# Side-chain replacements in a minibinder against TusB

A lone tyrosine stands out among the helical residues of the site considered here, which also takes in strands and loops of the sulfurtransferase complex subunit TusB from Methylococcaceae. All structures and binding effects below are computed rather than measured, and may be mistaken.

Target sequence: MLHLISQASANQTLLQRTATGDCLVFFGDAVFRLMSDTGFALALAGEMNRVHVYALLPDLETRGIEASEIPPGITLIGYDQLVALTVEEPVIQSWR

Starting minibinder, 85 residues: SRDEFRARVDRLYEIFKEIIFAAARRDGVGDDEVEVIMRRFRPEYRDVARERDSRRRRRELRRVLESFFSEFEELIRRYRRRRSN

Modelled complex:
């Protein structure tokens, strides 16, 4: 399943609703949740053997977030890779 | 199924519309310029949603989405050049 996450909320229910092999794409203000000093980023790091985690690079750039400020297991993607994930994953969930 | 694919494409239209409006606003691009992209691509999303051949669905979805974001990136690039000058 592909999860498209724009909600900036720090709640943990997202991870409880993911299955092994799911793809999580953080974009918009949700990229702030990935900052290494957050409790959510720590919880997410513990799940990276189970789920694939992506962040939309344009949204990091416009917020001044450097790659060094997010966990190393997160793949930074452009719009072309977002399209590829969208086409490859038949089931999509939106988190706003 | 056809109904599931159509619903998926309709949902993607709304999600990706939100993505490019929000991103454009962060660069100071007016909503009217983004709306030009949406008007151009609305019929393309609609045509993909109606695609009945299962093999063509995937190919046409990729083509439309790639073109959509390519147009958006070009808009942002043009706007940034105008601001820099």
């Amino acid at each position: 399943m592909l999860h498209l996450i724009s909600q900036a909320s720090a709640n943990q229910t997202l991870l409880q609703r993911t299955a092994t092999g799911d793809c999580l794409v953080f974009f918009g203000d949700a990229v702030f949740r990935l900052m290494s000093d957050t409790g959510f980023a720590l919880a997410l790091a513990g799940e990276m053997n189970r789920v694939h985690v992506y962040a939309l690079l344009p949204d990091l750039e416009t917020r001044g977030i450097e790659a060094s400020e997010i966990p190393p297991g997160i793949t930074l993607i452009g719009y072309d890779q977002l399209v590829a994930l969208t086409v490859e994953e038949p089931v999509i969930q939106s988190w706003r | 199924s056809r109904d599931e694919f159509r619903a998926r494409v309709d949902r993607l239209y709304e999600i990706f519309k939100e993505i490019i409006f929000a991103a454009a606003r962060r660069d100071g691009v007016g909503d009217d310029e983004v709306e030009v992209i949406m008007r151009r691509f609305r019929p393309e999303y609609r045509d993909v949603a109606r695609e009945r051949d299962s093999r063509r669905r995937r190919r046409e979805l990729r083509r439309v989405l790639e073109s959509f974001f390519s147009e958006f990136e070009e808009l942002i690039r043009r706007y940034r050049r105008r601001r820099s000058n």

That tyrosine, target Y79, meets binder helix 3, as do target V83 and V87. Binder helix 1 runs from target P90 and I92, past L4 and F27, to R63. Each step makes replacements in the incumbent, the best design so far.

## Step 1: F16I and R26P

In helix 1, binder F16 rests on target L82 and T86, and binder R26 lies against the like-charged target R63. Our model estimates that F16I with R26P greatly diminishes binding, so the starting design stays.

I16 has no lasting contact, while P26 touches target T62. Isoleucine probably cannot span the gap the ring filled, and proline may strain the helix.

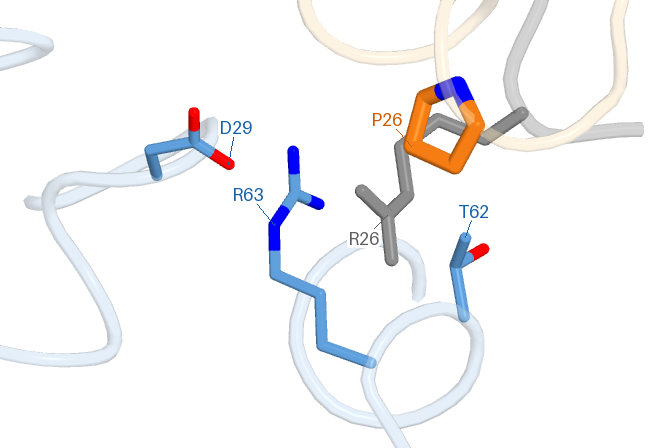
Binder R26P, with the old side chain gray, the new one orange, and target D29, T62 and R63 blue. These views use one predicted model apiece and draw its polar contacts as dashes; only those that persist from model to model count as bonds in the text.

## Step 2: E18D, E66W and R80M

Binder E18 in helix 1 forms a salt bridge with target R96; in helix 3, E66 and R80 graze target V83 and T62, respectively. The predicted affinity shows a steep decline from the incumbent, and the replacements are dropped.

D18 keeps the bridge, W66 leans on target D80, and M80 has no steady partner. These contacts do not explain the loss.

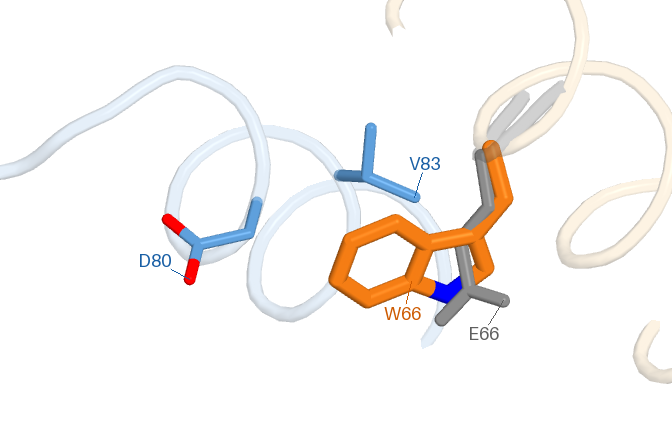
Binder E66W with target D80 and V83.

## Step 3: R11L, F16Y and R62N

Binder R11 brushes target I92, F16 covers target L82 and T86, and R62 sits against target V87. This variant is expected to perform far worse than the incumbent, which stands.

L11 reaches target S94, N62 keeps its partner, and Y16 adds a hydrogen bond to target T86. Burying a hydroxyl may cost more than that bond repays, though its effect is not isolated.

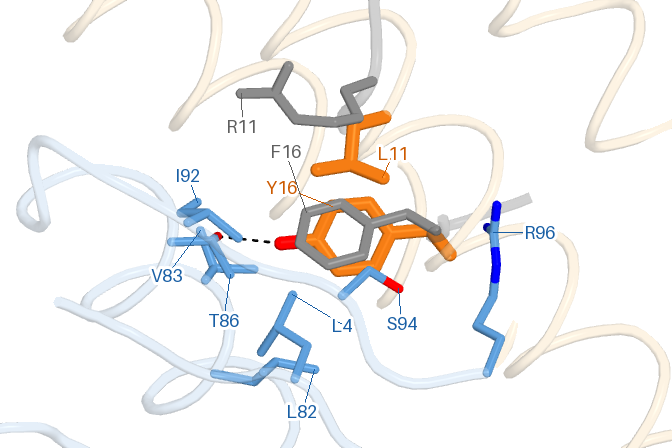
Binder F16Y and R11L with target L82, T86, I92 and S94.

## Step 4: R2H and R8K

Early in helix 1, binder R2 makes no steady contact, while R8 lies on target P90 and hydrogen-bonds to the backbone of target E89 and P90. Our model estimates that the pair boosts binding, and both are carried forward.

H2 remains free. K8 bonds to the backbone of target T86 and E89 and rests on target I92, while binder E18 gains a hydrogen bond to target S6. Lysine's compact ammonium group plausibly suits the carbonyls where the target helix ends.

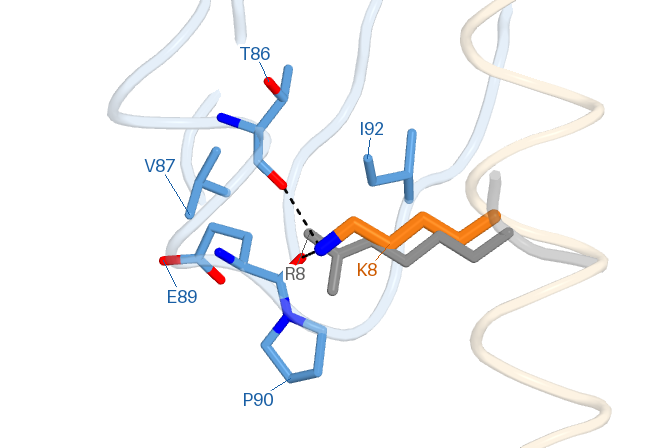
Binder R8K with target T86, E89, P90 and I92.

## Step 5: K8Y, L12I and E18D

Binder K8 holds the target backbone, L12 contacts target T86 and I92, and E18 links target S6 and R96. Predicted affinity declines, so the incumbent remains.

Y8 keeps the backbone bonds and I12 the same neighbours, but D18 loses both partners. The shorter acid is the likeliest liability, although it did reach target R96 in step 2.

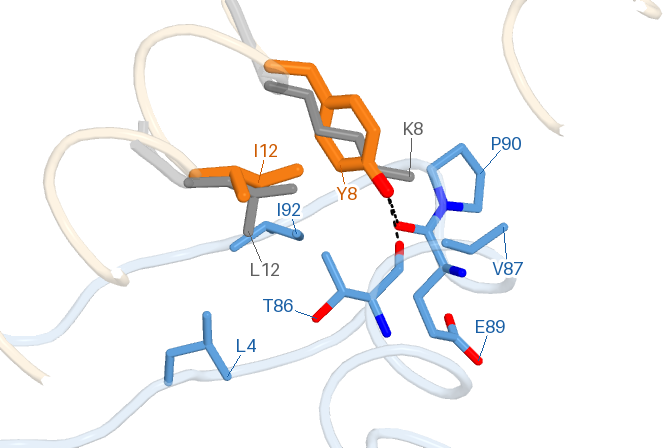
Binder K8Y and L12I with target T86, E89, P90 and I92.

## Step 6: R58W, L65Y and E73L

Along helix 3, binder R58 pairs with target E88, L65 touches target V83, and E73 lies against target Y79. The variant is modelled to perform far worse than the incumbent and is discarded.

No reliable arrangement of the complex emerges. Losing a salt bridge and crowding the target helix with tyrosine are possible causes.

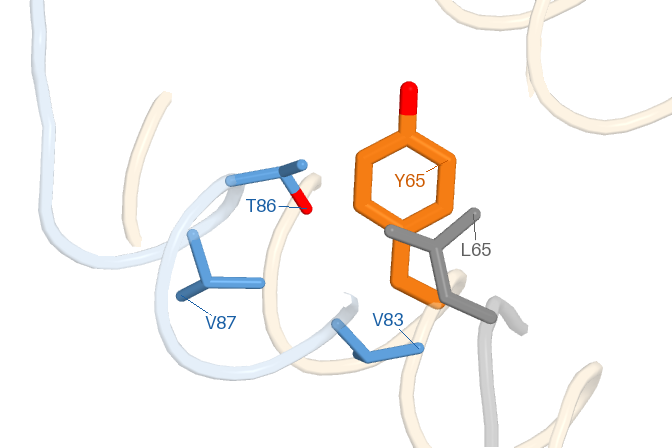
Binder L65Y with target V83, T86 and V87.

## Step 7: I15Y and E18N

Binder I15 nestles among target L4, F27 and S94, one turn from E18 and its bonds to target S6 and R96. Our model estimates that these replacements sharply weaken binding, and neither is kept.

Y15 retains the packing and hydrogen-bonds to target S6 and the backbone of target L4, while N18 disengages. The new bonds apparently cannot offset the lost charge pair or the added bulk.

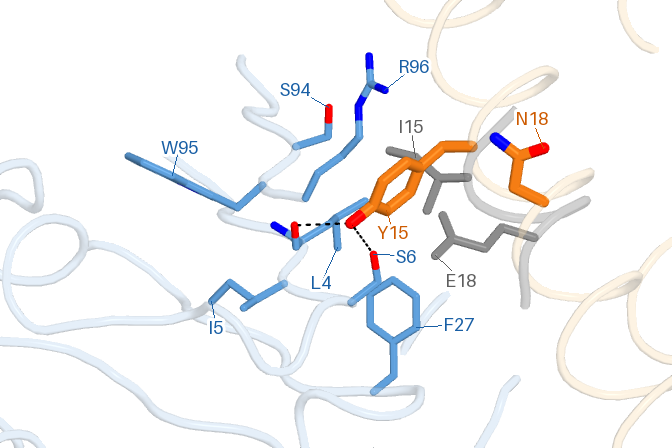
Binder I15Y and E18N with target L4, S6, F27, S94 and R96.

## Step 8: I15W, R26F and R80Q

Binder I15 contacts target L4, F27 and S94; R26 bridges to target D29 beside target R63; R80 skims target T62. Computed affinity falls below that of the incumbent, which is retained.

W15 spreads along target I92 to S94 but leaves target F27. F26 lies on target T62 and R63 without the salt bridge, and Q80 is free. The contacts surrendered may matter more than those gained.

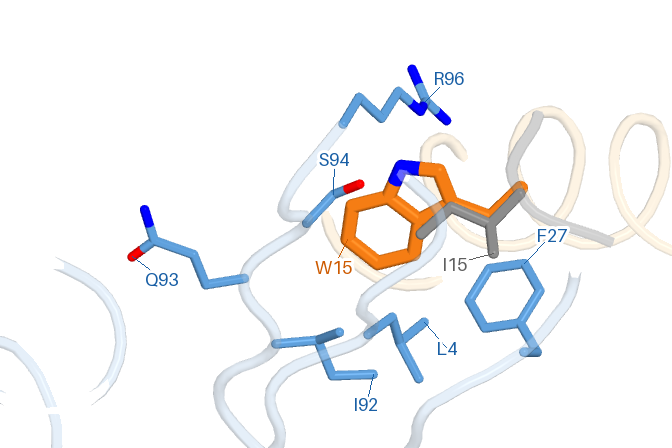
Binder I15W with target L4, F27, I92, Q93, S94 and R96.

## Step 9: I15Y, F16Y and A23Y

Binder I15 and F16 together cover target L4, F27, S94, L82 and T86, while A23 scarcely reaches target D59 and Y79. The triple tyrosine variant is predicted to fare far worse than the incumbent and is set aside.

Y15 shifts toward target I92, Y16 trades its packing for target L4 and a hydrogen bond to target T86, and Y23 bonds to target D59. Binder E18 and R62 also lose contacts, suggesting that the larger rings disturb the seating of both helices.

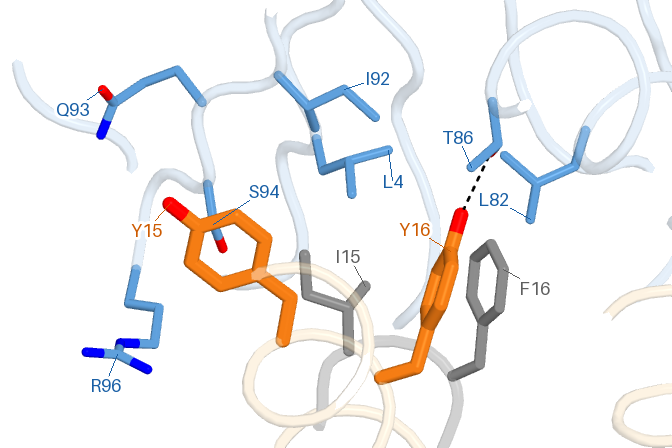
Binder I15Y and F16Y with target L4, L82, T86, I92 and S94.

## Step 10: E14A, F16I and E73K

Binder E14 grazes target R96, F16 rests on target L82 and T86, and E73 meets target Y79. Our model estimates that the combination diminishes binding, leaving the incumbent in place.

A14 changes little, and K73 gains a salt bridge to target D80. I16 again loses touch with the target, which probably outweighs that gain.

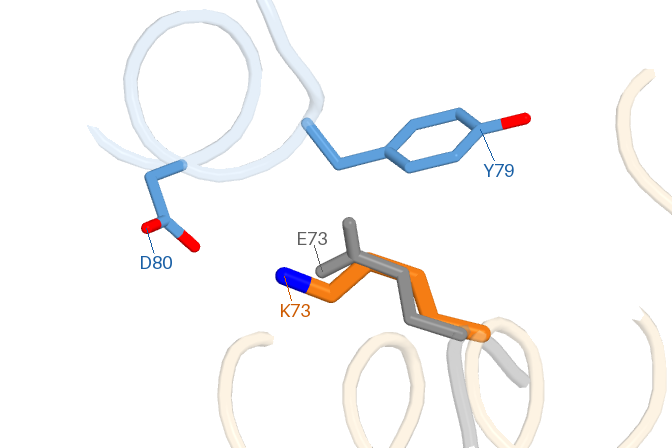
Binder E73K with target Y79 and D80.

## Step 11: A22I, A23R and D27E

Late in helix 1, binder A22 has no steady partner, A23 brushes target D59 and Y79, and D27 brushes target T62. Predicted affinity improves on the incumbent, and all three replacements are adopted.

I22 settles on target F27 and G28, while R23 lies along target P58 and hydrogen-bonds to target Y79. E27 stays marginal. Longer side chains likely fill space the alanines left empty, though their shares of the gain cannot be separated.

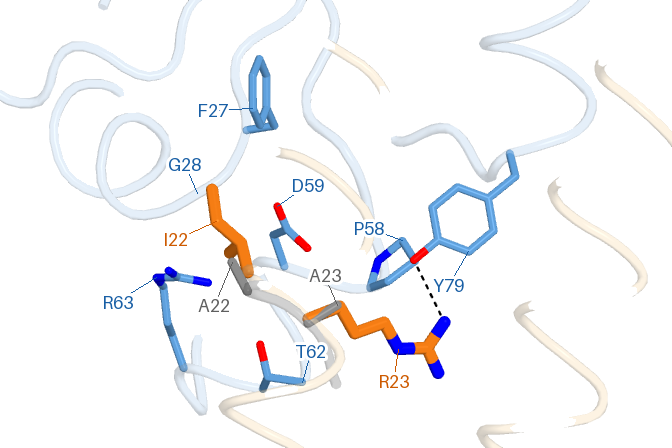
Binder A23R and A22I with target F27, G28, P58 and Y79.

## Step 12: R23V and L65R

Binder R23 engages target P58 and Y79, and L65 now covers target V83 and T86. The variant is expected to perform far worse than the incumbent and is rejected.

The binder cannot be placed with confidence. Valine cannot supply arginine's hydrogen bond, and R65 would presumably push a charge onto a largely nonpolar surface.

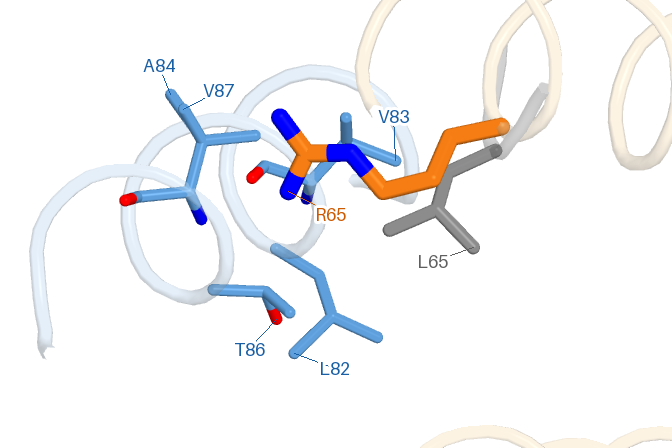
Binder L65R, laid onto the earlier design's pose, with target V83, T86 and V87.

## Step 13: I15Q, R62E and F72M

Binder I15 touches target L4, F27 and S94; in helix 3, R62 meets target V87 and F72 meets target Y79. Our model estimates weaker binding, so the incumbent holds.

Q15 hydrogen-bonds to target S94 but gives up target F27, E62 keeps its partner, and M72 slips off the tyrosine. Reduced packing against these target rings is a plausible cause.

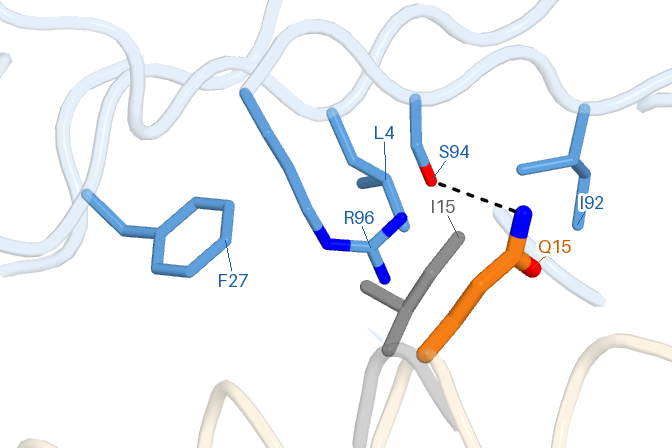
Binder I15Q with target L4, F27 and S94.

## Step 14: R11Q, E66I and N85Q

Binder R11 lies on target I92 and bonds to its backbone, E66 skims target V83, and the terminal N85 is free. Predicted affinity shows no real departure from the incumbent, which is kept.

Q11 preserves the backbone bond without the packing, I66 remains peripheral, and Q85 stays unengaged. These positions seem to tolerate some change.

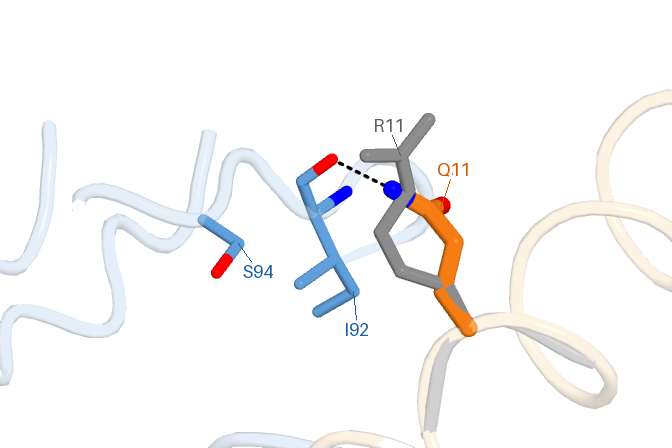
Binder R11Q with target I92 and S94.

## Step 15: F16W, R23K and E27A

Binder F16 sits on target L82 and T86, R23 spans target P58 and Y79, and E27 grazes target T62. The variant is computed to perform far worse than the incumbent and goes no further.

W16 exchanges target T86 for target F27. K23 bonds to target D59 and Y79 but leaves target P58, and A27 is free. Binder E18 loses target S6 and F27, perhaps because the indole displaces helix 1.

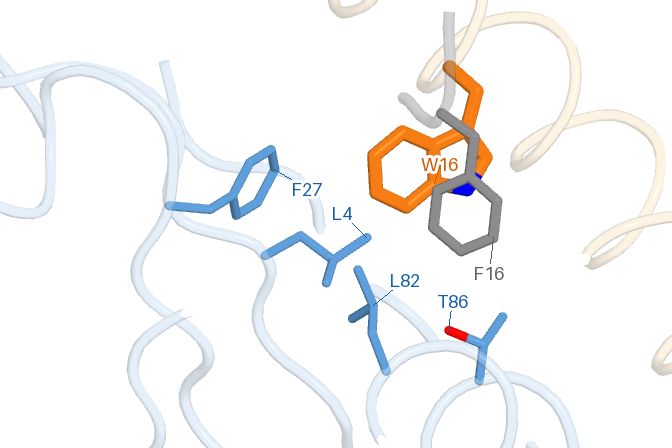
Binder F16W with target L4, F27, L82 and T86.

## Step 16: L65F and F69D

On successive turns of helix 3, binder L65 contacts target V83 and T86, and F69 contacts target Y79 and V83. Our model estimates a large loss of binding, and both replacements are dropped.

The complex has no dependable geometry. Aspartate probably suits this hydrophobic patch poorly, and F65 may be too bulky.

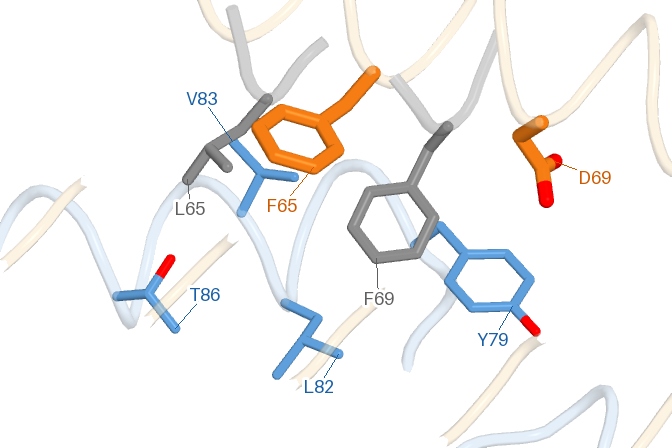
Binder L65F and F69D with target Y79, L82, V83 and T86.

## Step 17: K8W and L12E

Binder K8 bonds to the backbone of target T86 and E89, while L12 lies against target T86 and I92. Predicted affinity drops far below that of the incumbent, which stays.

No convincing binding mode is found. Removing the amine and placing an acid at a nonpolar contact could each unseat this end of helix 1.

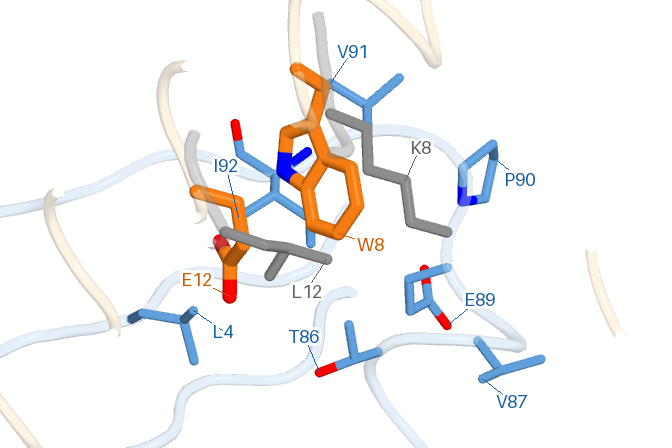
Binder K8W and L12E, laid onto the earlier design's pose, with target T86, E89, P90 and I92.

## Step 18: K8I, R23Q and F69Y

Binder K8 grips the backbone of target T86 and E89, R23 reaches target P58 and Y79, and F69 covers target Y79 and V83. This variant is predicted to perform far worse than the incumbent and is not retained.

I8 detaches, Q23 bonds to target T62 instead, and Y69 keeps its neighbours. Binder I22 also loses its packing, so helix 1 appears loosened at both ends.

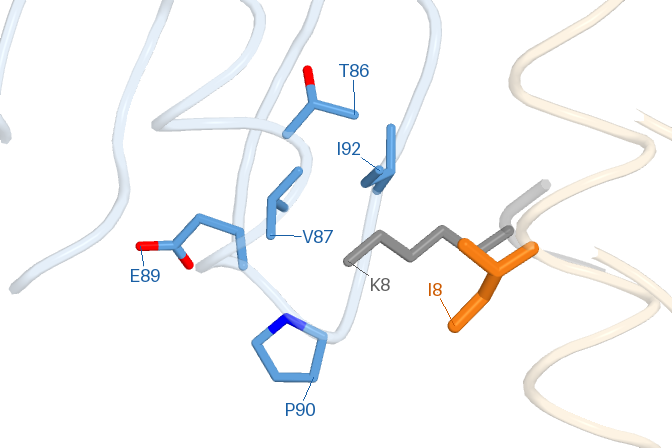
Binder K8I with target T86, E89, P90 and I92.

## Step 19: L12M and F69L

Binder L12 touches target T86 and I92, and F69 touches target Y79 and V83. Our model estimates that the pair diminishes binding, and the incumbent is unchanged.

M12 keeps its partners, but L69 no longer reaches target V83, and binder K8 and L65 lose packing on target T86. Shape seems to matter here even when hydrophobicity is conserved.

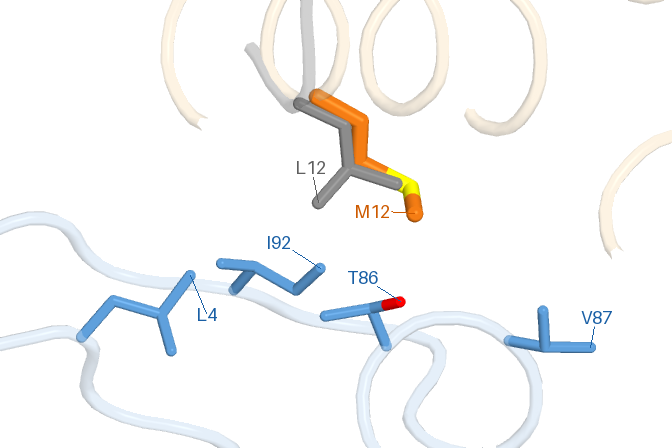
Binder L12M with target L4, T86, V87 and I92.

## The resulting design and the target's preferences

The best design is that of step 11, carrying R2H, R8K, A22I, A23R and D27E. It is predicted to bind far better than the start, with a confidently modelled interface.

Final sequence: SHDEFRAKVDRLYEIFKEIIFIRARREGVGDDEVEVIMRRFRPEYRDVARERDSRRRRRELRRVLESFFSEFEELIRRYRRRRSN

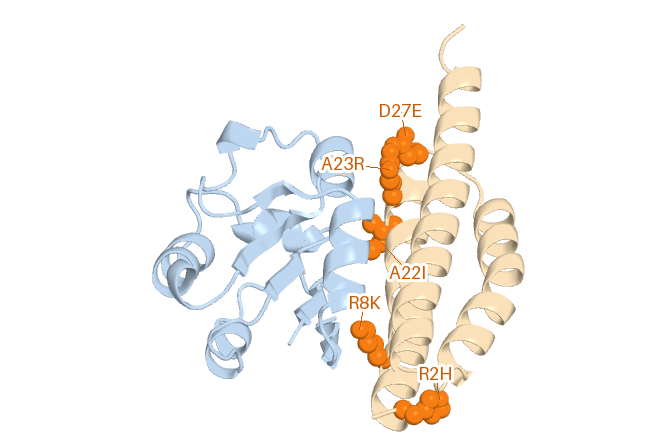
The whole final complex, with the target pale blue, the binder pale orange, and side chains that differ from the start as orange spheres.

Because replacements always come in groups, preferences at single positions are inferences. The predictions favor a closely fitted hydrophobic centre. On binder helix 1, this means leucine at 12 against target T86 and I92, phenylalanine at 16 against target L82 and T86, and isoleucines at 15, 19 and 22 around target F27. On helix 3, it means leucine at 65 and phenylalanines at 69 and 72, along target T86, V83 and Y79.

Around that centre, the predictions favor long polar side chains: binder K8 for the backbone of target T86 and E89, E18 for target S6 and R96, and R23 for target P58 and Y79. They disfavor charge at binder positions 12, 65 and 69, larger rings at 15, 16 and 65, and shorter side chains at 16, 18 and 69. An added hydrogen bond or salt bridge is not expected to rescue a design that gives up its central packing.